A minibinder against a transposon-transfer assisting protein

Target, the transposon-transfer assisting protein: MEEFSTISVEEISKEDMLLIIKALEYTGEQTNISSFIELKNTIVKQLSILANATEEEFIEFLRK

Starting binder, 92 residues: SEEEPEEAAAIFFKIILKLLGLDPDDFDIEKIVKRIKKRLGGSPSEEEVEEVGEEVVEEFAKELKKKGRTISPAFKKLLVRLFAIVIAALLQ

The predicted pose of the binder on its target:
Amino acid sequence: MEEFSTISVEEISKEDMLLIIKALEYTGEQTNISSFIELKNTIVKQLSILANATEEEFIEFLRK
Amino acid sequence: SEEEPEEAAAIFFKIILKLLGLDPDDFDIEKIVKRIKKRLGGSPSEEEVEEVGEEVVEEFAKELKKKGRTISPAFKKLLVRLFAIVIAALLQ
Repeated sequence: MEEFSTISVEEISKEDMLLIIKALEYTGEQTNISSFIELKNTIVKQLSILANATEEEFIEFLRK
Repeated sequence: SEEEPEEAAAIFFKIILKLLGLDPDDFDIEKIVKRIKKRLGGSPSEEEVEEVGEEVVEEFAKELKKKGRTISPAFKKLLVRLFAIVIAALLQ
């Protein structure tokens, strides 16, 4: 399923992308519901593909 | 067990608000979640779920705008898609 395939990643700030990742991580941790972590992994995977980067490269880019 | 998805959605919305720099106490999140369940009762289409997701995002964006902040159209689209997924999970 390509839930995020139409997202224009070049137009989203690093801060905003990190916000989404943190929200899903924090929610998963607070609720103990793994599907939030699975959704975070899906978003990172699909957005990294759109950015022509590995997931590791994508995350490191966001931390700068 | 049926309250777990409702509580999880409320926690998700609260965390999003905090990260956006808004105060969750300025929103009646429990009322928002109850309104979602009432409006989308039955078997809603993906389009109907996404419309409600967009409405919640717009409520948050309206408060951001009052504080002189805007969210980009691309980020709004990502939020709407994400909210729709969380809302769909709430209805199960």

The site was a largely hydrophobic surface of target helices and loops. Binder helix 1 lay along target Leu19, Ala23, Tyr26, Thr27 and Phe36, while helix 4 covered target Phe4, Ile7, Ile12, Ile20, Leu24 and Leu39, beside the acidic Glu3, Glu11 and Asp16. All structures and outcomes here were computed by a prediction model, and real binding may differ.

Each design made several swaps in the template, the best binder so far, so explanations for individual swaps are inferences.

Design 1. The swaps were Ala8→Thr, Ile11→Arg and Leu78→Tyr. The old residues touched, respectively, target Phe36; Gln30 and Thr31; and Phe4, Ile7, Ile12 and Ile20. The design ranked far worse, with no reliable placement on the target. Tyrosine may have suited that hydrophobic cluster poorly.

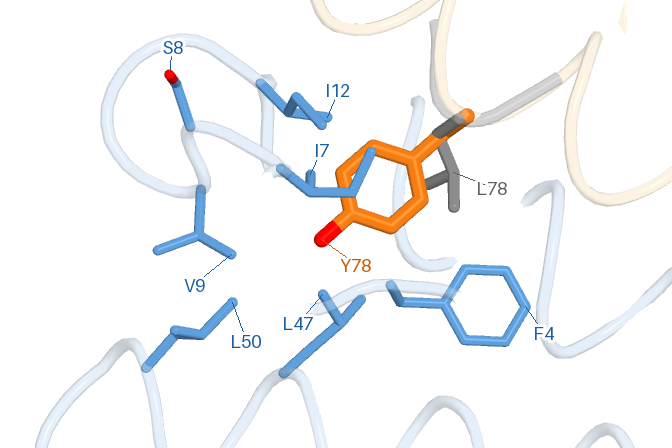
Leu78→Tyr overlaid on the template's pose near target Phe4, Ile7 and Ile12, with the old side chain gray, the new orange and the target blue. These views use one predicted model apiece and draw its polar contacts as dashes; a bond that most other predictions lack is treated as absent in the text.

Design 2. Ile85→Lys replaced a residue against target Glu3, Phe4 and Leu39, while Arg39→Lys and Ala89→Ile changed two without stable contacts. The result ranked better and became the template. Lys85 formed a salt bridge with target Glu3 and still touched Leu39, Ile89 reached target Ser35 and Phe36, and Lys39 remained unengaged. The charge pair and added hydrophobic cover probably helped.

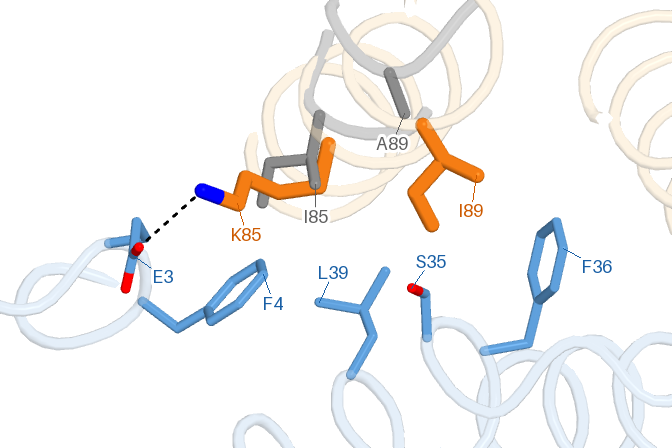
Ile85→Lys and Ala89→Ile with target Glu3, Ser35, Phe36 and Leu39.

Design 3. This combined Lys77→Arg, Leu79→Phe, Arg81→Met and Leu82→Arg. Lys77 and Arg81 had hydrogen-bonded to target Thr6, Leu79 grazed target Ile20, and Leu82 met target Ile20, Leu24 and Leu39. The predicted effect was strongly negative, and no dependable complex emerged. Burying a charge at position 82 was a plausible cause.

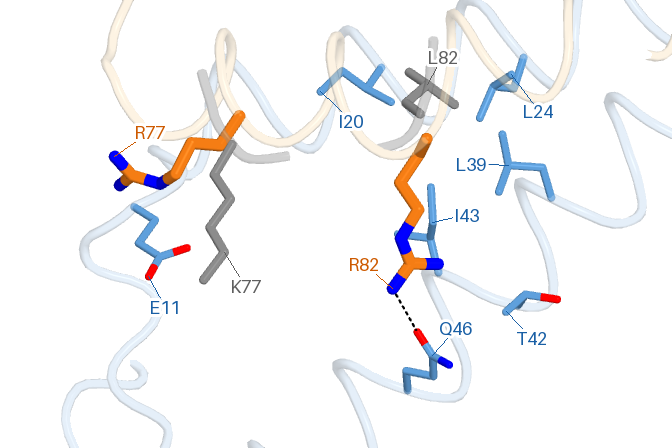
Leu82→Arg and Lys77→Arg with target Glu11, Ile20, Leu24 and Leu39.

Design 4. Glu3→Trp, Ile11→Tyr, Phe12→Tyr and Ser72→Met came together. Binder Glu3 and Ile11 had touched target Thr31, Phe12 lay on target Leu24, Thr27 and Phe36, and Ser72 hydrogen-bonded to the target's Glu11 backbone. The set was predicted to be tolerated, ranking about level, and the template stayed. Trp3 bonded to the target's Gln30 backbone and Tyr12 added target Ala23, but Met72 lost its bond, so gains and losses may have cancelled.

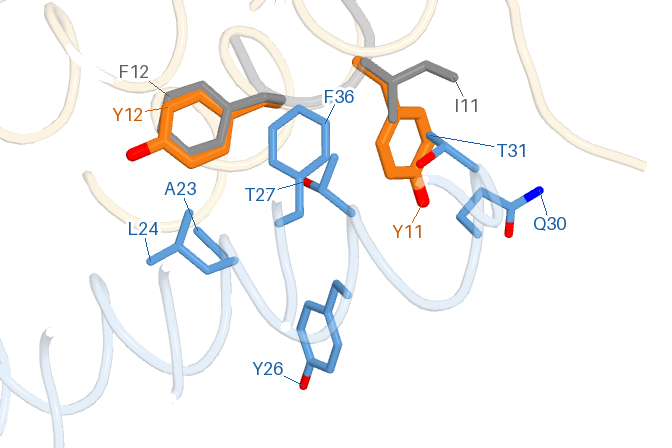
Phe12→Tyr and Ile11→Tyr with target Ala23, Thr27, Gln30 and Phe36.

Design 5. Phe75→Tyr, Lys77→Trp and Ile89→Gln altered the partners of target Ile12, Asp16 and Ile20; Thr6 and Ile7; and Ser35 and Phe36. By the model, this design was much less likely to bind. Its position was uncertain, but polar groups against hydrophobic surfaces may have cost it.

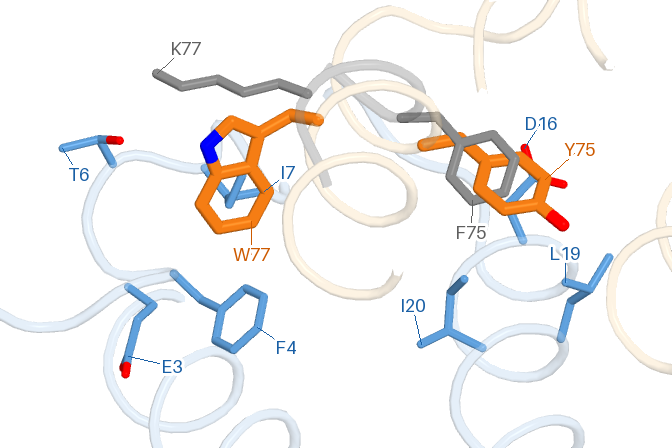
Phe75→Tyr and Lys77→Trp overlaid on the template's pose near target Thr6, Ile7, Asp16 and Ile20.

Design 6. Leu19→Tyr, at a residue touching target Leu19, Lys22 and Ala23, joined Phe75→Tyr and Ile89→Pro, at contacts with target Ile12 and Phe36. The design scored far below the template. The new residues lost target Lys22, Ile12 and Phe36, respectively, and proline may also have distorted helix 4.

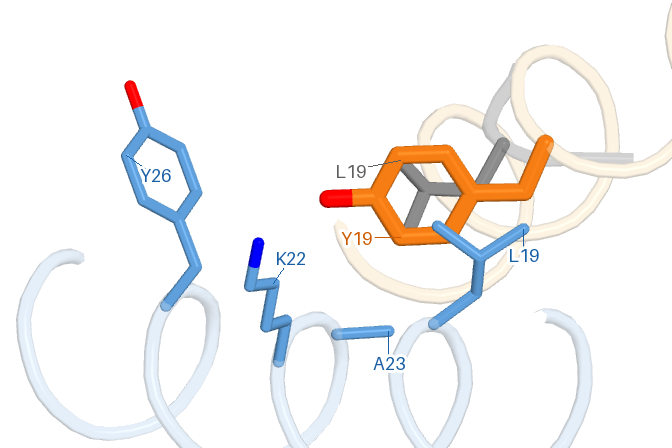
Binder Leu19→Tyr with target Leu19, Lys22, Ala23 and Tyr26.

Design 7. The swaps were Glu2→Leu, Leu78→Met, Leu82→Trp and Lys85→Tyr. Glu2 had been peripheral, the leucines covered the target's hydrophobic centre, and Lys85 paired with target Glu3. They were predicted to be severely damaging and left the binding mode unresolved. Tryptophan may have crowded the centre, and tyrosine could not supply the salt bridge.

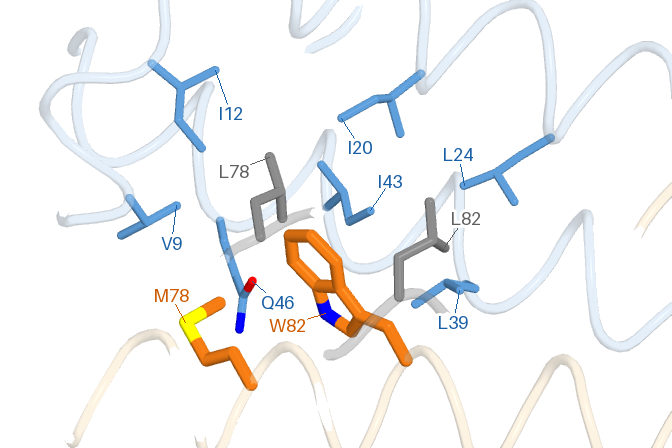
Leu82→Trp and Leu78→Met with target Ile12, Ile20, Leu24 and Leu39.

Design 8. Glu2→Trp, Leu20→Tyr and Ile89→Gly changed a peripheral residue and contacts with target Leu19 and Phe36. This ranked far worse. Trp2 reached target Ile33 and Tyr20 hydrogen-bonded to target Asp16, but Gly89 made no lasting contact. Lost packing and glycine's flexibility perhaps outweighed the additions.

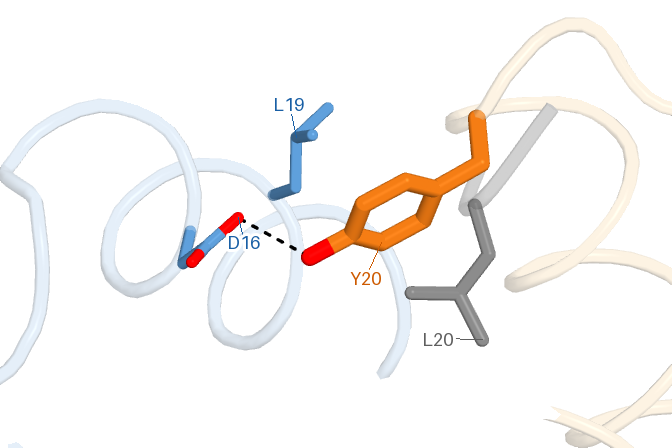
Leu20→Tyr with target Asp16 and Leu19.

Design 9. Glu3→Trp and Ile11→Leu, both at contacts with target Thr31, accompanied Ala74→Tyr and Leu78→Ile, both at contacts with target Ile12. The predicted effect was large and negative. Although Tyr74 added target Ile7, Ile78 only brushed target Ile12 and Ile20, suggesting that shape mattered there as well as hydrophobicity.

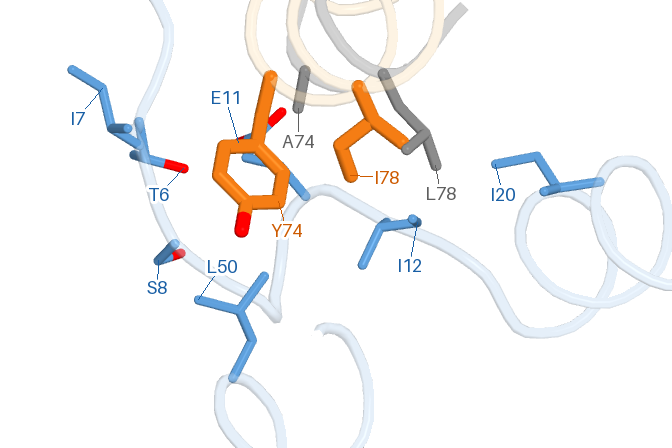
Ala74→Tyr and Leu78→Ile with target Ile7, Glu11, Ile12 and Ile20.

Design 10. Ile11→Asn, Phe75→Val and Lys85→Val replaced partners of target Gln30 and Thr31; Ile12, Asp16 and Ile20; and Glu3 and Leu39. The design scored far below the template and could not be placed reliably. Losing the lysine's charge and adding two valines, which helices disfavor, may have contributed.

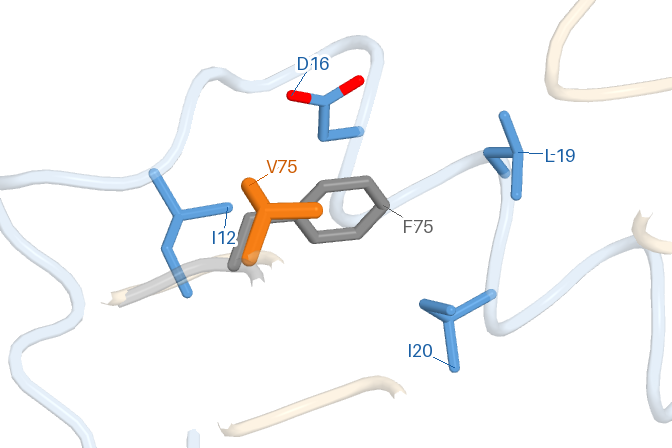
Phe75→Val overlaid on the template's pose near target Ile12, Asp16 and Ile20.

Design 11. This carried Glu4→Asp, Ala8→Lys, Leu20→Ser and Lys77→Glu. In order, the old residues had grazed target Ile33, touched Thr31 and Phe36, rested on Leu19, and hydrogen-bonded to Thr6. Binding became much less likely, by the model. Lys8 traded target Phe36 for Ile33, Ser20 scarcely reached target Leu19, and Glu77 lost the hydrogen bonds, all plausible costs.

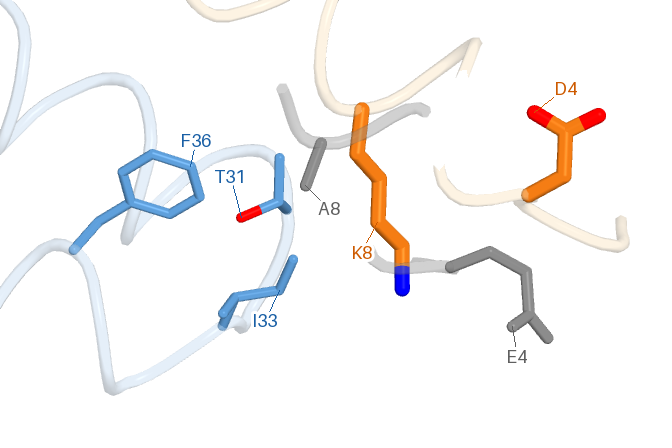
Ala8→Lys and Glu4→Asp with target Thr31, Ile33 and Phe36.

Design 12. Ser1→Ala, at the fringe, came with Phe12→Ile, Leu19→Thr and Ile89→Ala. Phe12 and Ile89 had shared target Phe36, and binder Leu19 touched target Leu19, Lys22 and Ala23. The design ranked far worse and yielded no trustworthy complex, possibly because two side chains around target Phe36 shrank at once.

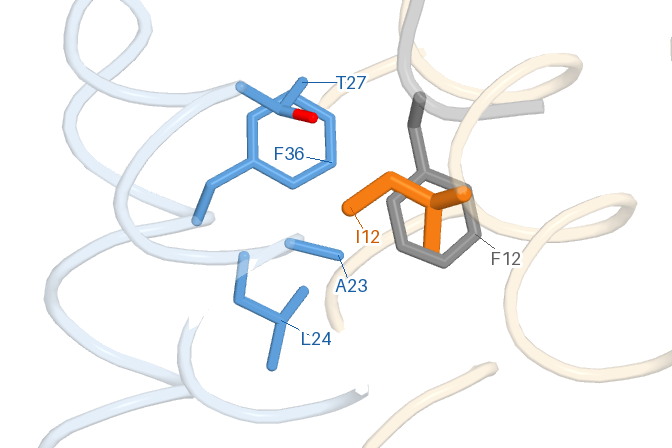
Phe12→Ile with target Ala23, Leu24, Thr27 and Phe36.

Design 13. Glu3→Asp and Ile11→Arg changed contacts with target Thr31, while Leu78→Asn and Leu82→Met changed those with its hydrophobic centre. The combination was predicted to be highly damaging, and the arrangement was uncertain. A polar amide facing target Phe4, Ile7 and Ile12 was a likely liability.

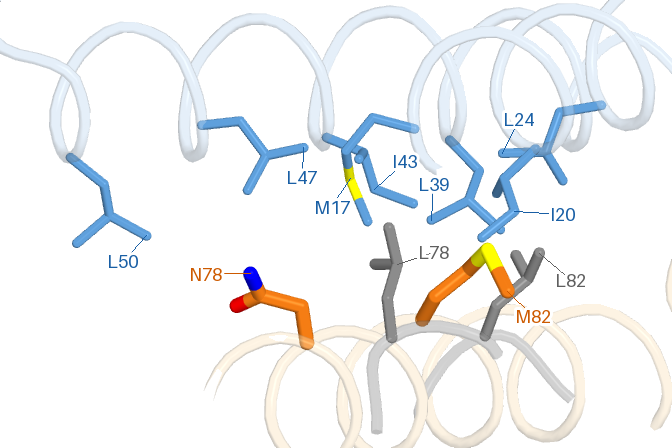
Leu82→Met and Leu78→Asn with target Ile20, Leu24, Leu39 and Leu47.

Design 14. Ser1→Asn and Pro5→Trp, both peripheral, joined Leu78→Ser and Arg81→Phe, whose original residues shared target Phe4. The design scored far below the template. The binder shifted, Ser78 merely skimmed target Ile12 and Ile20, and Phe81 found no stable partner. Serine probably left the hydrophobic cluster underfilled.

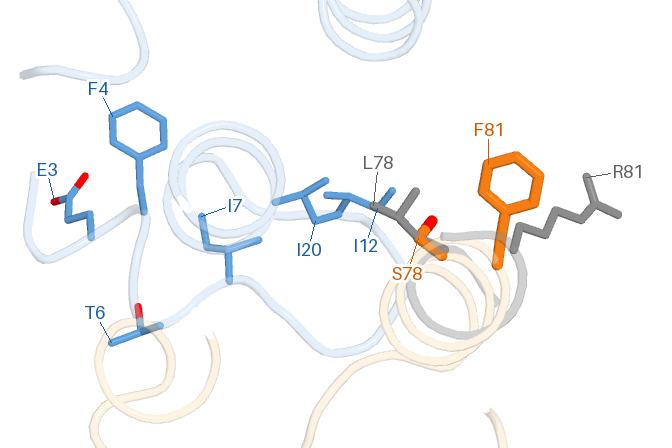
Leu78→Ser and Arg81→Phe with target Phe4, Thr6, Ile12 and Ile20.

Design 15. Ser1→Asn and Gln92→Lys changed the lightly engaged termini, and Leu82→Met the residue against target Ile20, Leu24 and Leu39. This ranked worse. Met82 exchanged target Leu39 for Ile43, the termini disengaged, and Ser72 lost its bond to target Glu11. The longer, flexible methionine may have fitted less well.

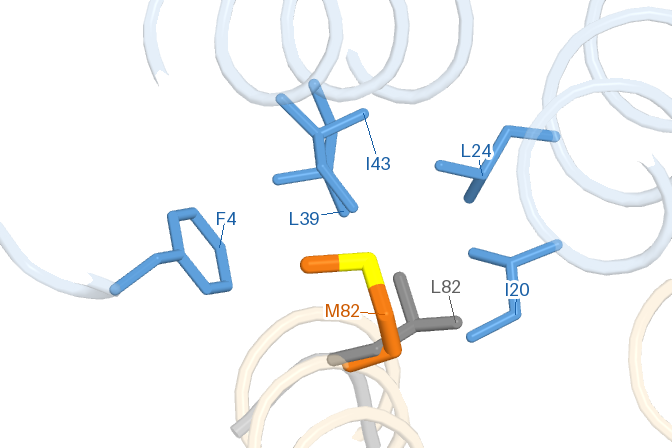
Leu82→Met with target Ile20, Leu24, Leu39 and Ile43.

Design 16. The swaps were Glu2→Asp, Ile15→Met, Leu20→Ile and Phe75→Arg. Glu2 had been marginal; the others touched target Ala23, Tyr26 and Thr27; Leu19; and Ile12, Asp16 and Ile20. The predicted effect was strongly negative. Arg75 formed a salt bridge with target Asp16 but lost both isoleucines, and Met15 and Ile20 of the binder made less contact. The charge pair apparently could not repay the lost packing.

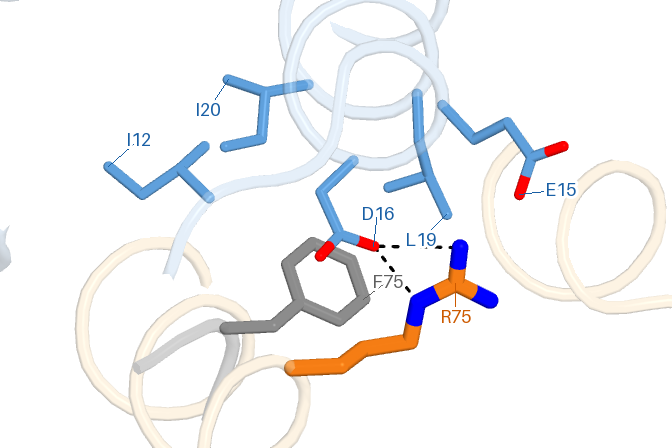
Phe75→Arg with target Ile12, Asp16 and Ile20.

Design 17. Leu19→Gly, Phe75→Leu, Arg81→Ile and Leu82→Val replaced partners of target Leu19, Lys22 and Ala23; Ile12, Asp16 and Ile20; Glu3, Phe4 and Thr6; and Ile20, Leu24 and Leu39. The design scored above the template and replaced it. Leu75 kept target Ile12 and Asp16, Ile81 lay against target Glu3 and Phe4, and Val82 met target Ile20, Leu24 and Ile43. Gly19 made little contact, while Ile11 moved onto target Tyr26 and Thr27. Smaller side chains may have let the helices settle differently, though the contacts alone did not explain the gain.

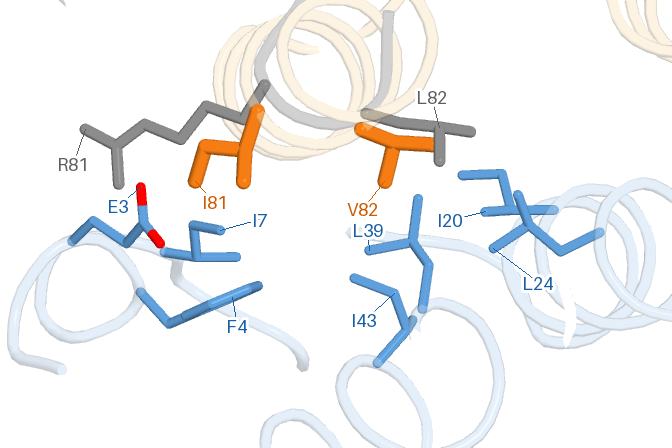
Leu82→Val and Arg81→Ile with target Glu3, Phe4, Ile20, Leu24 and Ile43.

Design 17, which also carried the swaps of design 2, was the best overall. It ranked far better than the start and had a confidently predicted interface.

Final binder: SEEEPEEAAAIFFKIILKGLGLDPDDFDIEKIVKRIKKKLGGSPSEEEVEEVGEEVVEEFAKELKKKGRTISPALKKLLVIVFAKVIAILLQ

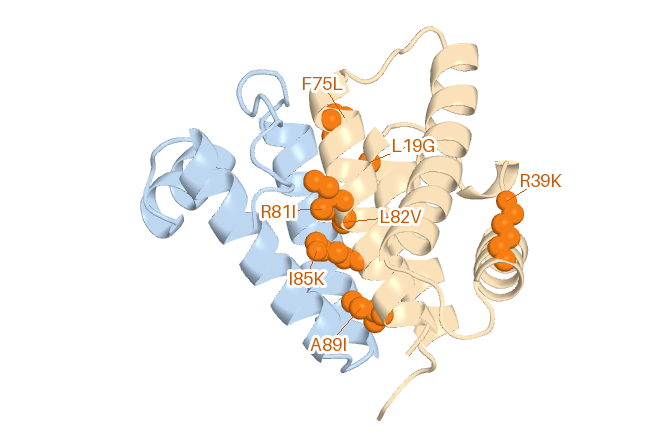
The final complex, with the target pale blue, the binder pale orange and side chains that differ from the start as orange spheres.

The predictions favored compact aliphatic side chains on helix 4: Leu78 against target Phe4, Ile7, Ile12, Ile20 and Leu47, flanked by binder Leu75, Ile81 and Val82, with Ile89 covering target Phe36. On helix 1, the best design used a small Ala8 and hydrophobic Ile11, Phe12, Ile15, Ile16 and Leu20, but needed no side chain at position 19. The favored polar contacts lay at the rim, where binder Lys85, Lys77 and Ser72 met target Glu3, Thr6 and the Glu11 backbone, respectively.

The predictions disfavored every design that replaced binder Leu20, Lys77, Leu78, Lys85 or Ile89, put tyrosine, arginine or valine at position 75, or put a long or bulky residue at position 82. Because swaps came in groups, these were patterns rather than isolated effects. They advised against gaining a new hydrogen bond or salt bridge at the expense of hydrophobic fit.